# Shaping a nanobody against a bacterial methyltransferase-like protein

A tryptophan on a helix marks this site on a bacterial methylated-DNA-protein-cysteine methyltransferase-like protein, flanked by loops bearing arginine and lysine.

Target sequence: MGFFEEVYEAVKNIPKGKVSTYGQIAKLIGRPRSAKVVGWALHSNPYFGVVPCHRVVNRKGELSGGFAFGGSEIQKKMLEQEGIAFDNMGTINLEKYLWKF

Starting nanobody: QVQLVESGGGLVQAGDSLRVSCAGSGFTFSDAILGWFRQAPGKEREFVASIDDEDIIFYADSVRGRFTISRDNAESMMYLQMNSLKPEDTAVYYCAALEFRRRGGDLYFEDEYWGQGTQVTVSS

Modelled complex:
């Protein structure tokens, strides 16, 4: 399985209403220093709508700004529709929403 | 304007080595994760290797141990040394970059750039 496919398989498992981070996905796939290339795999995601790349955020709970499928405003709306709240700084409370499997 | 230009492709025999190069312009190399992708006829483009601003490197399993990625930020060059080439390595090889920024230690991803590709053909 290629590196990008490892990322997509891991990201598929993020539940609706939860998020993960680039670093958490990197650790989950056994490549803890790969957060940047995880970001690249999600930017290039050919399975939009199936692989929920919108559920991956940075370690502060912020949207990266480079969400390839309509920008951060679209990513935010998708997450809000799944029940995720943003504070007045546009940040997700990871204590509440981080996927803890 | 941003440009990535590959060179060094060619026809070689199985077991040979080949080095392909990528010259970049119009962006700052150290603000990007850099990579090589390849596309064989009738197949999807696939990841080959990446190198980030901290020189953290990842390879596809199919090339690990045979290929070496490197870069020279001062010259805005990226390289792929391909050793022990196999017929299944035959593809168009693309240089690519994804810009990012750090703000407060966190990652923000920006524009993605692609080269036109260089053909590598490995005959048996």
């Amino acid at each position: 399985m290629g590196f990008f496919e490892e990322v997509y398989e891991a990201v598929k498992n993020i539940p609706k209403g939860k998020v993960s981070t680039y670093g958490q996905i990197a650790k989950l796939i056994g490549r803890p220093r790969s957060a940047k290339v995880v970001g690249w795999a999600l930017h290039s995601n050919p399975y939009f709508g199936v692989v929920p790349c919108h559920r991956v955020v940075n370690r502060k709970g912020e949207l990266s700004g480079g969400f390839a499928f309509g920008g951060s405003e679209i990513q935010k709306k998708m997450l809000e529709q799944e029940g995720i709240a943003f504070d007045n700084m546009g940040t997700i409370n990871l204590e509440k929403y981080l996927w803890k499997f | 304007q941003v440009q990535l230009v590959e060179s060094g492709g060619g026809l070689v025999q199985a077991g040979d080595s080949l080095r392909v190069s990528c010259a970049g312009s119009g962006f700052t190399f150290s603000d990007a994760i850099l990579g090589w992708f390849r596309q064989a006829p009738g197949k999807e483009r696939e990841f080959v290797a990446s190198i980030d601003d901290e020189d953290i490197i990842f390879y596809a399993d199919s090339v690990r141990g045979r290929f070496t990625i490197s870069r020279d930020n001062a010259e805005s060059m990226m390289y792929l040394q391909m050793n022990s080439l196999k017929p299944e390595d035959t593809a168009v090889y693309y240089c690519a970059a994804l810009e990012f920024r750090r703000r407060g230690g966190d990652l923000y991803f920006e524009d993605e750039y692609w080269g036109q590709g260089t053909q590598v053909t490995v005959s048996s």

All structures and binding effects here come from a computer model, not from measurement. Numbering runs sequentially along each chain rather than by an antibody scheme. Replacements are always in the nanobody, and each mutant is compared with the parent sequence, the best design up to that point.

## The Trp40 helix and its flanking loops

What does A96L+R102F do in CDR3? Predicted binding is much weaker. Binder Ala96 rests against target Trp40, while binder Arg102 lies near the like charge of target Lys36. Leucine may crowd the tryptophan, but the mutant has no reliable modelled placement in which to check this.

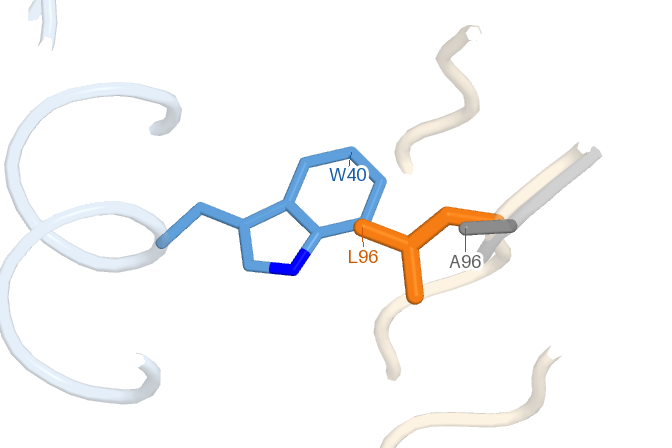
A96L beside target Trp40, overlaid on the parent's pose, with the old side chain gray, the new one orange and target residues blue. Throughout, dashed lines are the polar contacts of just the one model drawn; the text goes by what most predictions agree on, which may be fewer bonds.

How does F58R+L98P fare? It scores far below the parent sequence. In CDR2, Phe58 lies against target Arg31, Ser34 and Val37, and in CDR3, Leu98 meets target Trp40 and His43. The mutant cannot be placed confidently, though charge repulsion and a proline-distorted backbone are both plausible causes.

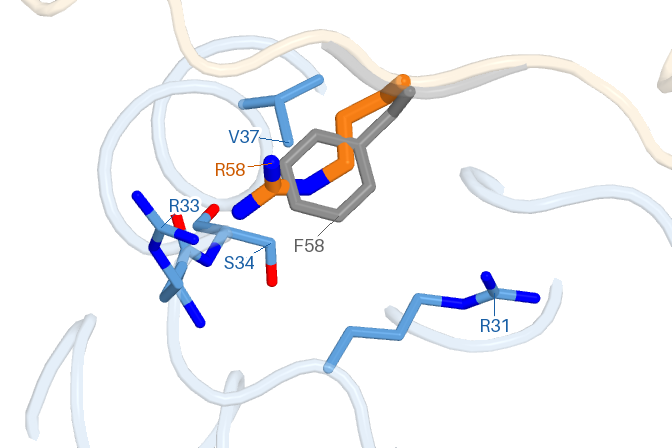
F58R overlaid on the parent's pose, with target Arg31, Arg33, Ser34 and Val37.

What about I33T+L34R in CDR1? The predicted effect is strongly negative. Binder Ile33 covers target Lys36 and Trp40, whereas Leu34 only grazes the tryptophan. No dependable complex emerges; threonine may offer too little hydrophobic surface, or arginine may disturb the nanobody's core.

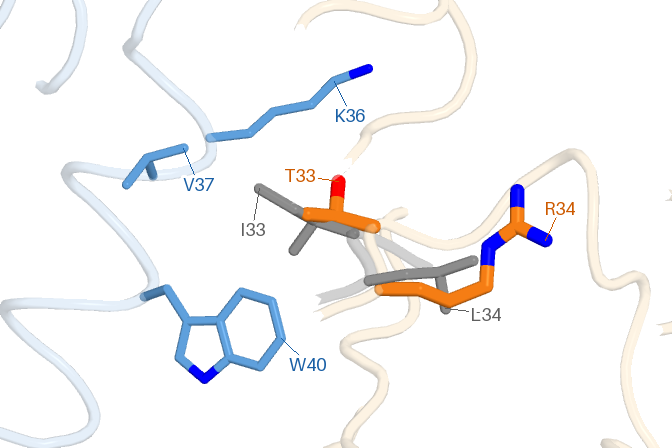
I33T+L34R near target Lys36, Val37 and Trp40.

What follows from F58D+D106Y? Predicted binding is stronger, and both replacements are carried forward. Asp58 trades aromatic packing for a salt bridge to target Arg31 and a hydrogen bond to Ser34, still touching Val37. In CDR3, Tyr106 gives up aspartate's salt bridges to target Arg59 and Lys60 and rests against both, removing a negative charge near target Glu62. Either change could account for the gain.

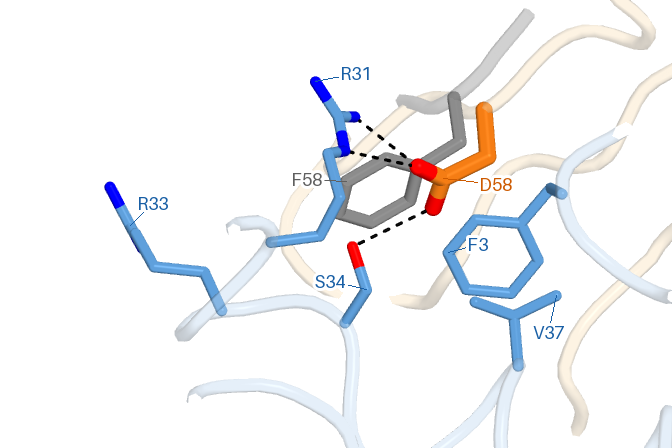
F58D among target Phe3, Arg31, Arg33, Ser34 and Val37.

How does S50T+F109W compare? It is inferior by the score. Thr50 in CDR2 sits closer to target Trp40 than serine does. Trp109 in CDR3 retains phenylalanine's packing against target Tyr22, Lys36 and Gly39 and adds a hydrogen bond to Tyr22. However, binder Ile33 leaves target Val37 and binder Leu107 loses its backbone bond to target Asn58, suggesting that the extra bulk shifts the fit.

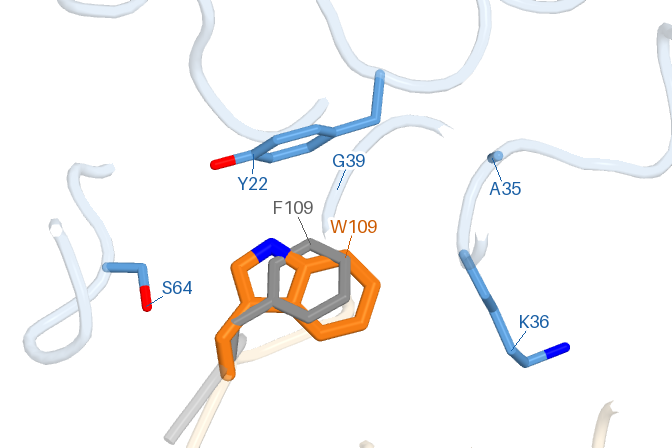
F109W with target Tyr22, Lys36, Gly39 and Ser64.

What happens with S50G+Y106R? Predicted binding weakens. Gly50 loses serine's faint contact with the helix, and Arg106 lies against target Glu62 instead of Arg59 and Lys60, perhaps repelled by that basic pair. The backbone bond from binder Gly105 to target Arg59 also disappears.

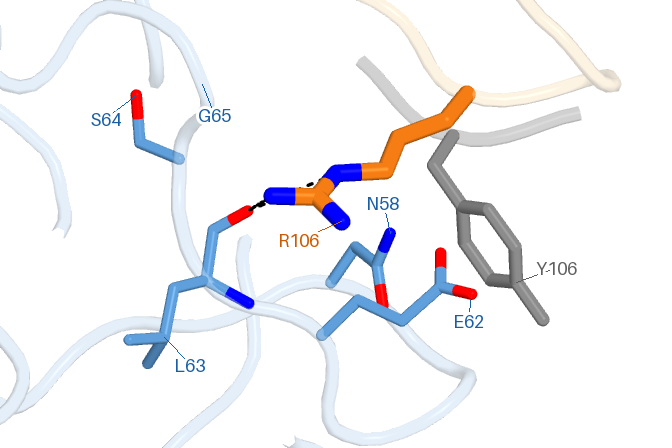
Y106R near target Asn58, Glu62 and Ser64, with the parent overlaid on the mutant's pose.

Does L34V+I56Y shift the prediction? The score is essentially unchanged, and the parent sequence stays. Val34, like leucine, only brushes target Trp40. Tyr56 in CDR2 keeps isoleucine's contact with target Arg33 and adds packing and a hydrogen bond at Ser34, with no net benefit to the pair.

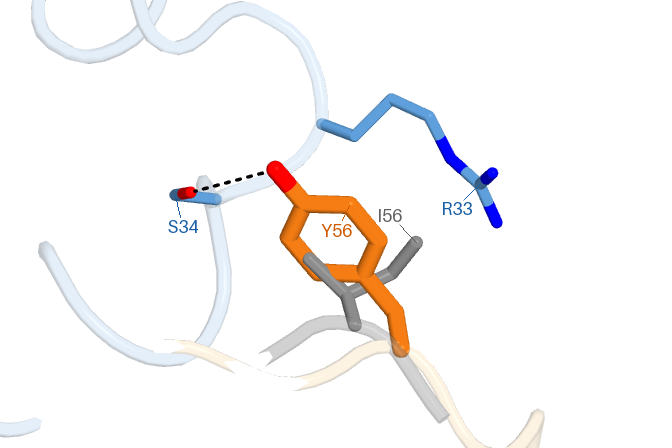
I56Y beside target Arg33 and Ser34.

And I56Y+L98F? This mutant scores above the parent sequence and takes its place. Tyr56 again reaches target Ser34, while Phe98 meets the same target residues as leucine, Trp40 and His43. Since I56Y has just appeared in a neutral pair, Phe98 is the likelier contributor, perhaps because its ring suits two aromatic neighbours.

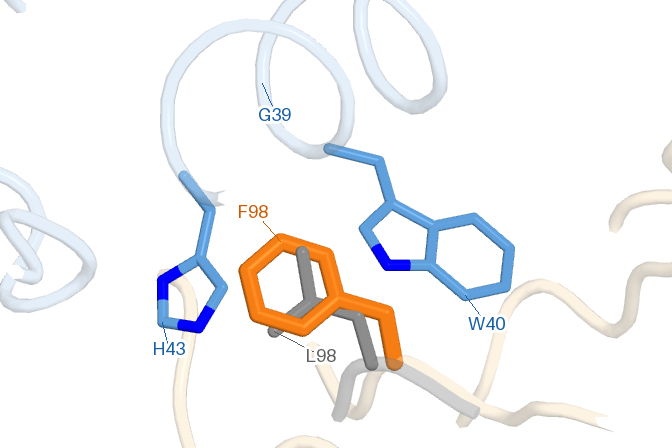
L98F against target Gly39, Trp40 and His43.

## Target Lys36 and the loop from Asn58 to Gly66

What is the effect of Y56S+L107N? Modelled binding is far weaker. Ser56 hardly reaches target Arg33, where tyrosine packs. Asn107 loses both leucine's packing on target Lys36 and the backbone bond to Asn58, and binder Asp52 loses its salt bridge to Lys36. These long basic side chains seem to favor hydrophobic cover along their stems.

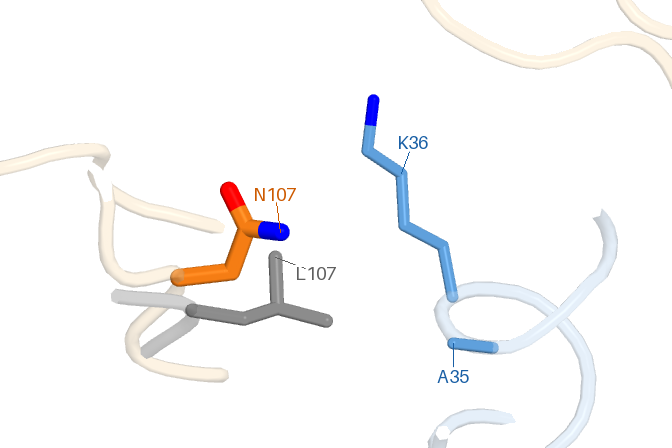
L107N beside target Ala35 and Lys36.

Where does Y106Q+Y108L land? It scores far below the parent sequence. Gln106 still lies along target Arg59 and Lys60 and also reaches Asn58. Leu108 keeps contact with target Ser64 but loses tyrosine's packing and hydrogen bond at Glu62. Losing either ring could be costly.

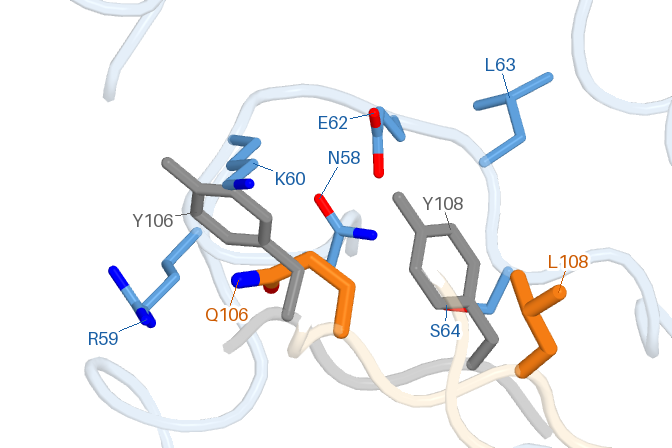
Y106Q+Y108L along target Asn58, Arg59, Lys60, Glu62 and Ser64.

What does F98L+Y106E bring? The predicted effect is negative. Leu98 still touches target Trp40 and His43, and Glu106 gains a salt bridge to target Arg59. Yet the backbone bonds from binder Gly105 and Leu107 to that loop vanish, so the new charge pair may not repay what is lost.

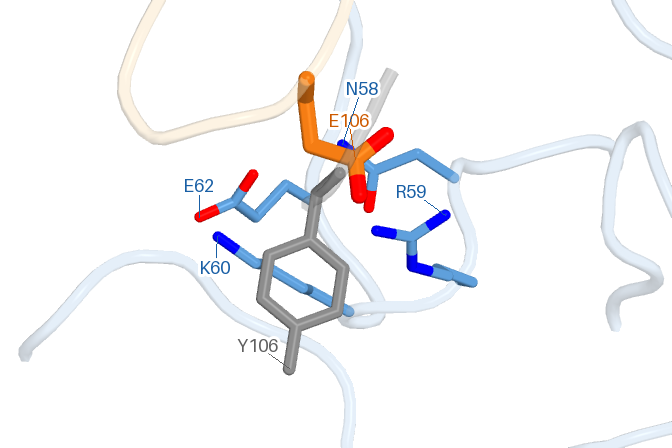
Y106E with target Asn58, Arg59, Lys60 and Glu62.

How does D58Y+F98Q turn out? By the score, it is inferior. Tyr58 spreads over target Phe3, Arg31, Ser34 and Val37 but forfeits aspartate's salt bridge and hydrogen bond. Gln98 keeps phenylalanine's neighbours while offering them a polar amide. The kind of contact may matter more here than its extent.

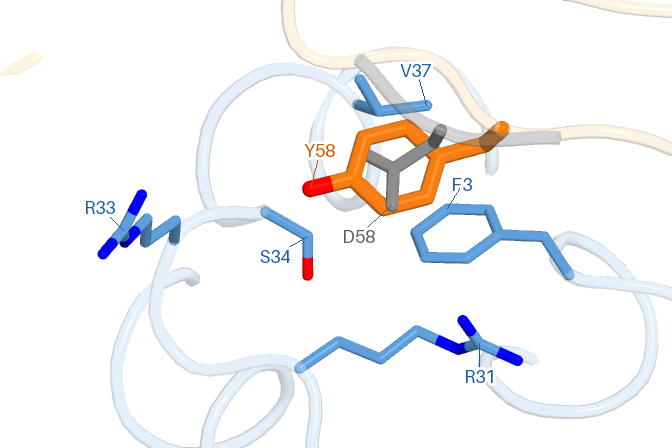
D58Y among target Phe3, Arg31, Ser34 and Val37.

What comes of F100W+F109Q? Predicted binding is much weaker. Gln109 keeps a backbone bond to target Ser64 but vacates the patch formed by Tyr22, Lys36 and Gly39. Trp100 extends over that patch, where binder Phe100 meets only Lys36. A ring supplied from another position apparently does not compensate.

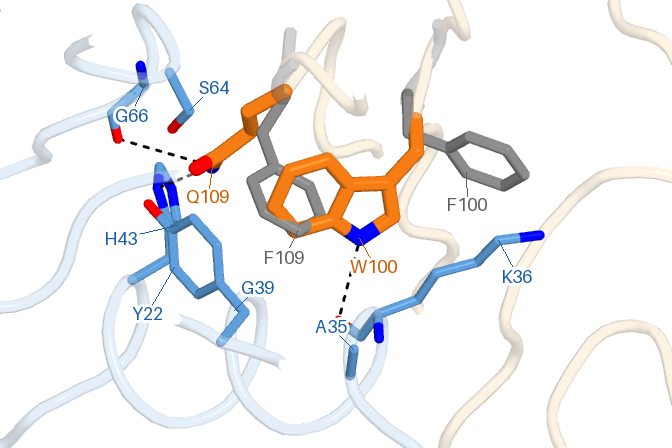
F100W+F109Q around target Tyr22, Lys36, Gly39, Ser64 and Gly66.

Does I33L+Y108F make a difference? It scores about level with the parent sequence and is not kept. Leu33 adds target Val37 to isoleucine's contacts. Phe108 loses the hydrogen bond to target Glu62 but still rests on Glu62 and Ser64, suggesting that the ring matters more than the hydroxyl.

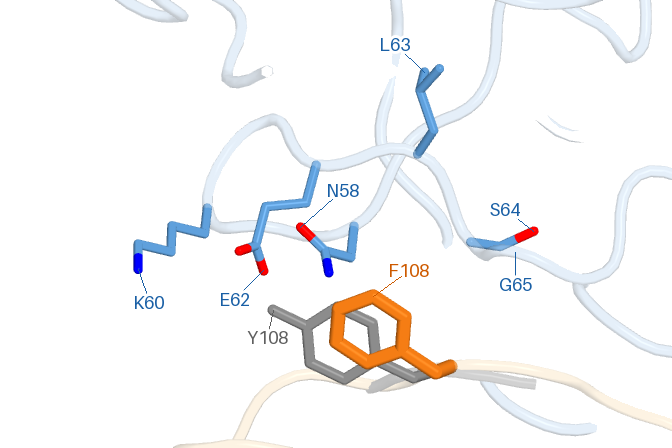
Y108F beside target Asn58, Glu62 and Ser64.

## The helix face and the CDR3 rim

What does F98L+F100Q do? Its predicted effect is negative. Leu98 presents a smaller surface to target Trp40 and His43, and Gln100 only skims target Lys36, which phenylalanine covers. Thinner packing over the helix is a plausible cause.

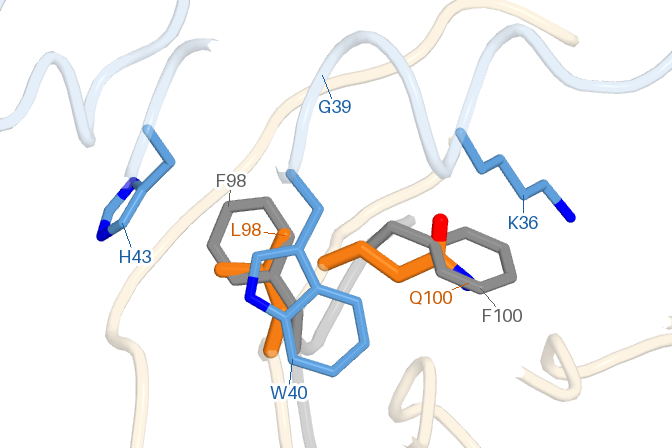
F98L+F100Q facing target Lys36, Gly39, Trp40 and His43.

How about I33L+E110R? It is superior by the score and becomes the parent sequence. Leu33 again reaches target Val37 as well as Lys36 and Trp40, and binder Phe109 gains contact with target Gly66. Position 110 has no lasting target contact before or after. Because I33L also occurs in a neutral pair, the contacts do not settle which replacement helps.

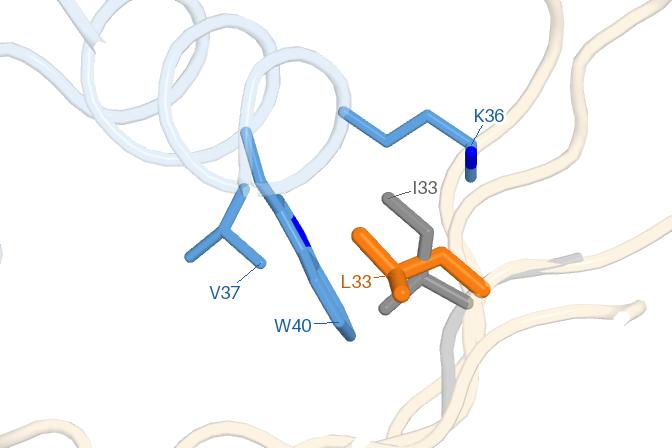
I33L against target Lys36, Val37 and Trp40.

What results from Y106M+F109K? Computed binding is far weaker. Met106 touches target Asn58 instead of Arg59 and Lys60. Lys109 abandons the target's Tyr22 patch and the backbone bond to Ser64, merely grazing Gly65 and Gly66. A positive charge probably fits poorly beside target Lys36.

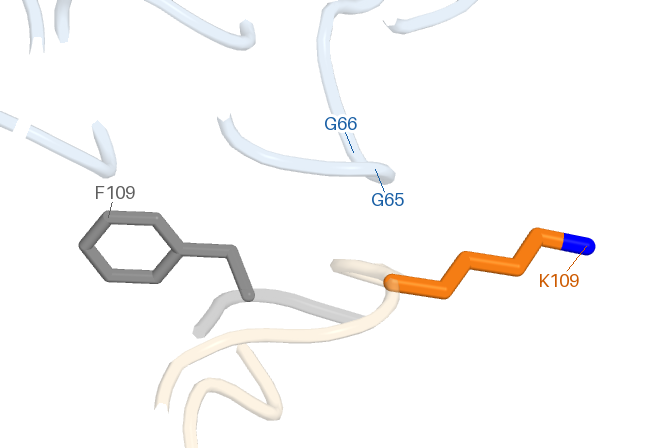
F109K near target Gly65 and Gly66, with the parent overlaid on the mutant's pose.

Where does F98L+Y108N stand? It scores below the parent sequence. Leu98 keeps the same helix partners, but Asn108 loses tyrosine's hydrogen bond to target Glu62 and its packing there and at Ser64. Asparagine seems too short for this loop, though both replacements may contribute.

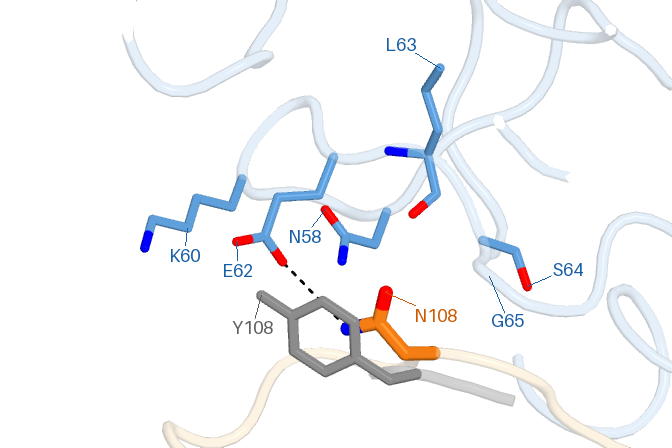
Y108N near target Asn58, Glu62, Leu63, Ser64 and Gly65.

What does L34V+Y106E yield? Predicted binding is weaker. Val34 remains marginal to the interface. Glu106 again forms a salt bridge with target Arg59, and binder Leu107 again loses its backbone bond to target Asn58. With L34V seen earlier in a neutral pair, glutamate is the likelier cause.

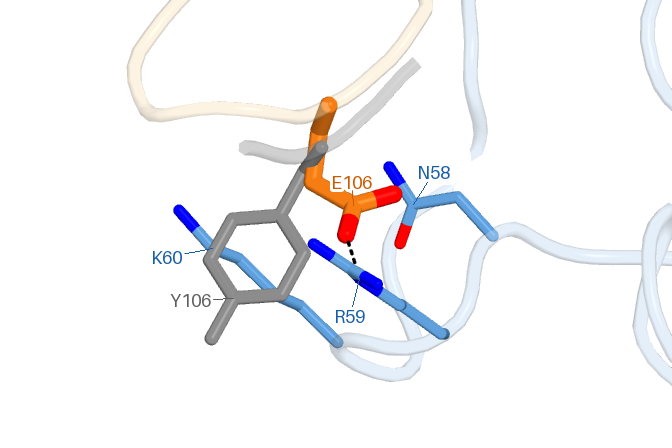
Y106E beside target Asn58, Arg59 and Lys60.

## The whole interface

The best design carries I33L+I56Y+F58D+L98F+D106Y+E110R. It scores far above the starting nanobody, and its interface is predicted with confidence.

Final sequence: QVQLVESGGGLVQAGDSLRVSCAGSGFTFSDALLGWFRQAPGKEREFVASIDDEDYIDYADSVRGRFTISRDNAESMMYLQMNSLKPEDTAVYYCAAFEFRRRGGYLYFRDEYWGQGTQVTVSS

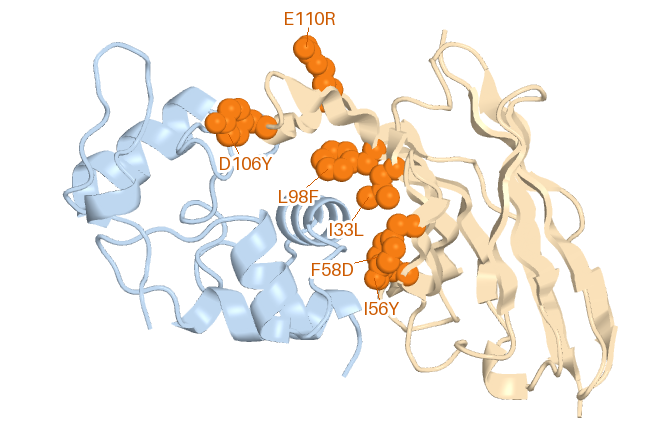
The final complex, with the target pale blue, the binder pale orange and side chains that differ from the start as orange spheres.

What does this target want from a binder? The predictions favor hydrophobic cover for the target's Trp40 helix, supplied by binder Leu33, Phe37, a small Ala96 and an aromatic Phe98. Target Lys36 takes a salt bridge from binder Asp52 and packing from binder Phe100 and Leu107. In CDR2, they favor a sizeable side chain at 56 against target Arg33 and aspartate at 58. In the final model that aspartate hydrogen-bonds to target Ser34, while binder Asp61 pairs with target Arg31.

Along the target's Asn58 to Gly66 loop, the predictions favor backbone hydrogen bonds and aromatic binder residues: Tyr106, tyrosine or phenylalanine at 108, and Phe109 reaching target Tyr22. They disfavor a charge at 106, a polar or larger residue at 109, and small or polar substitutes at 56, 107 and 108. Since the replacements come in pairs, each of these single-position preferences remains an inference.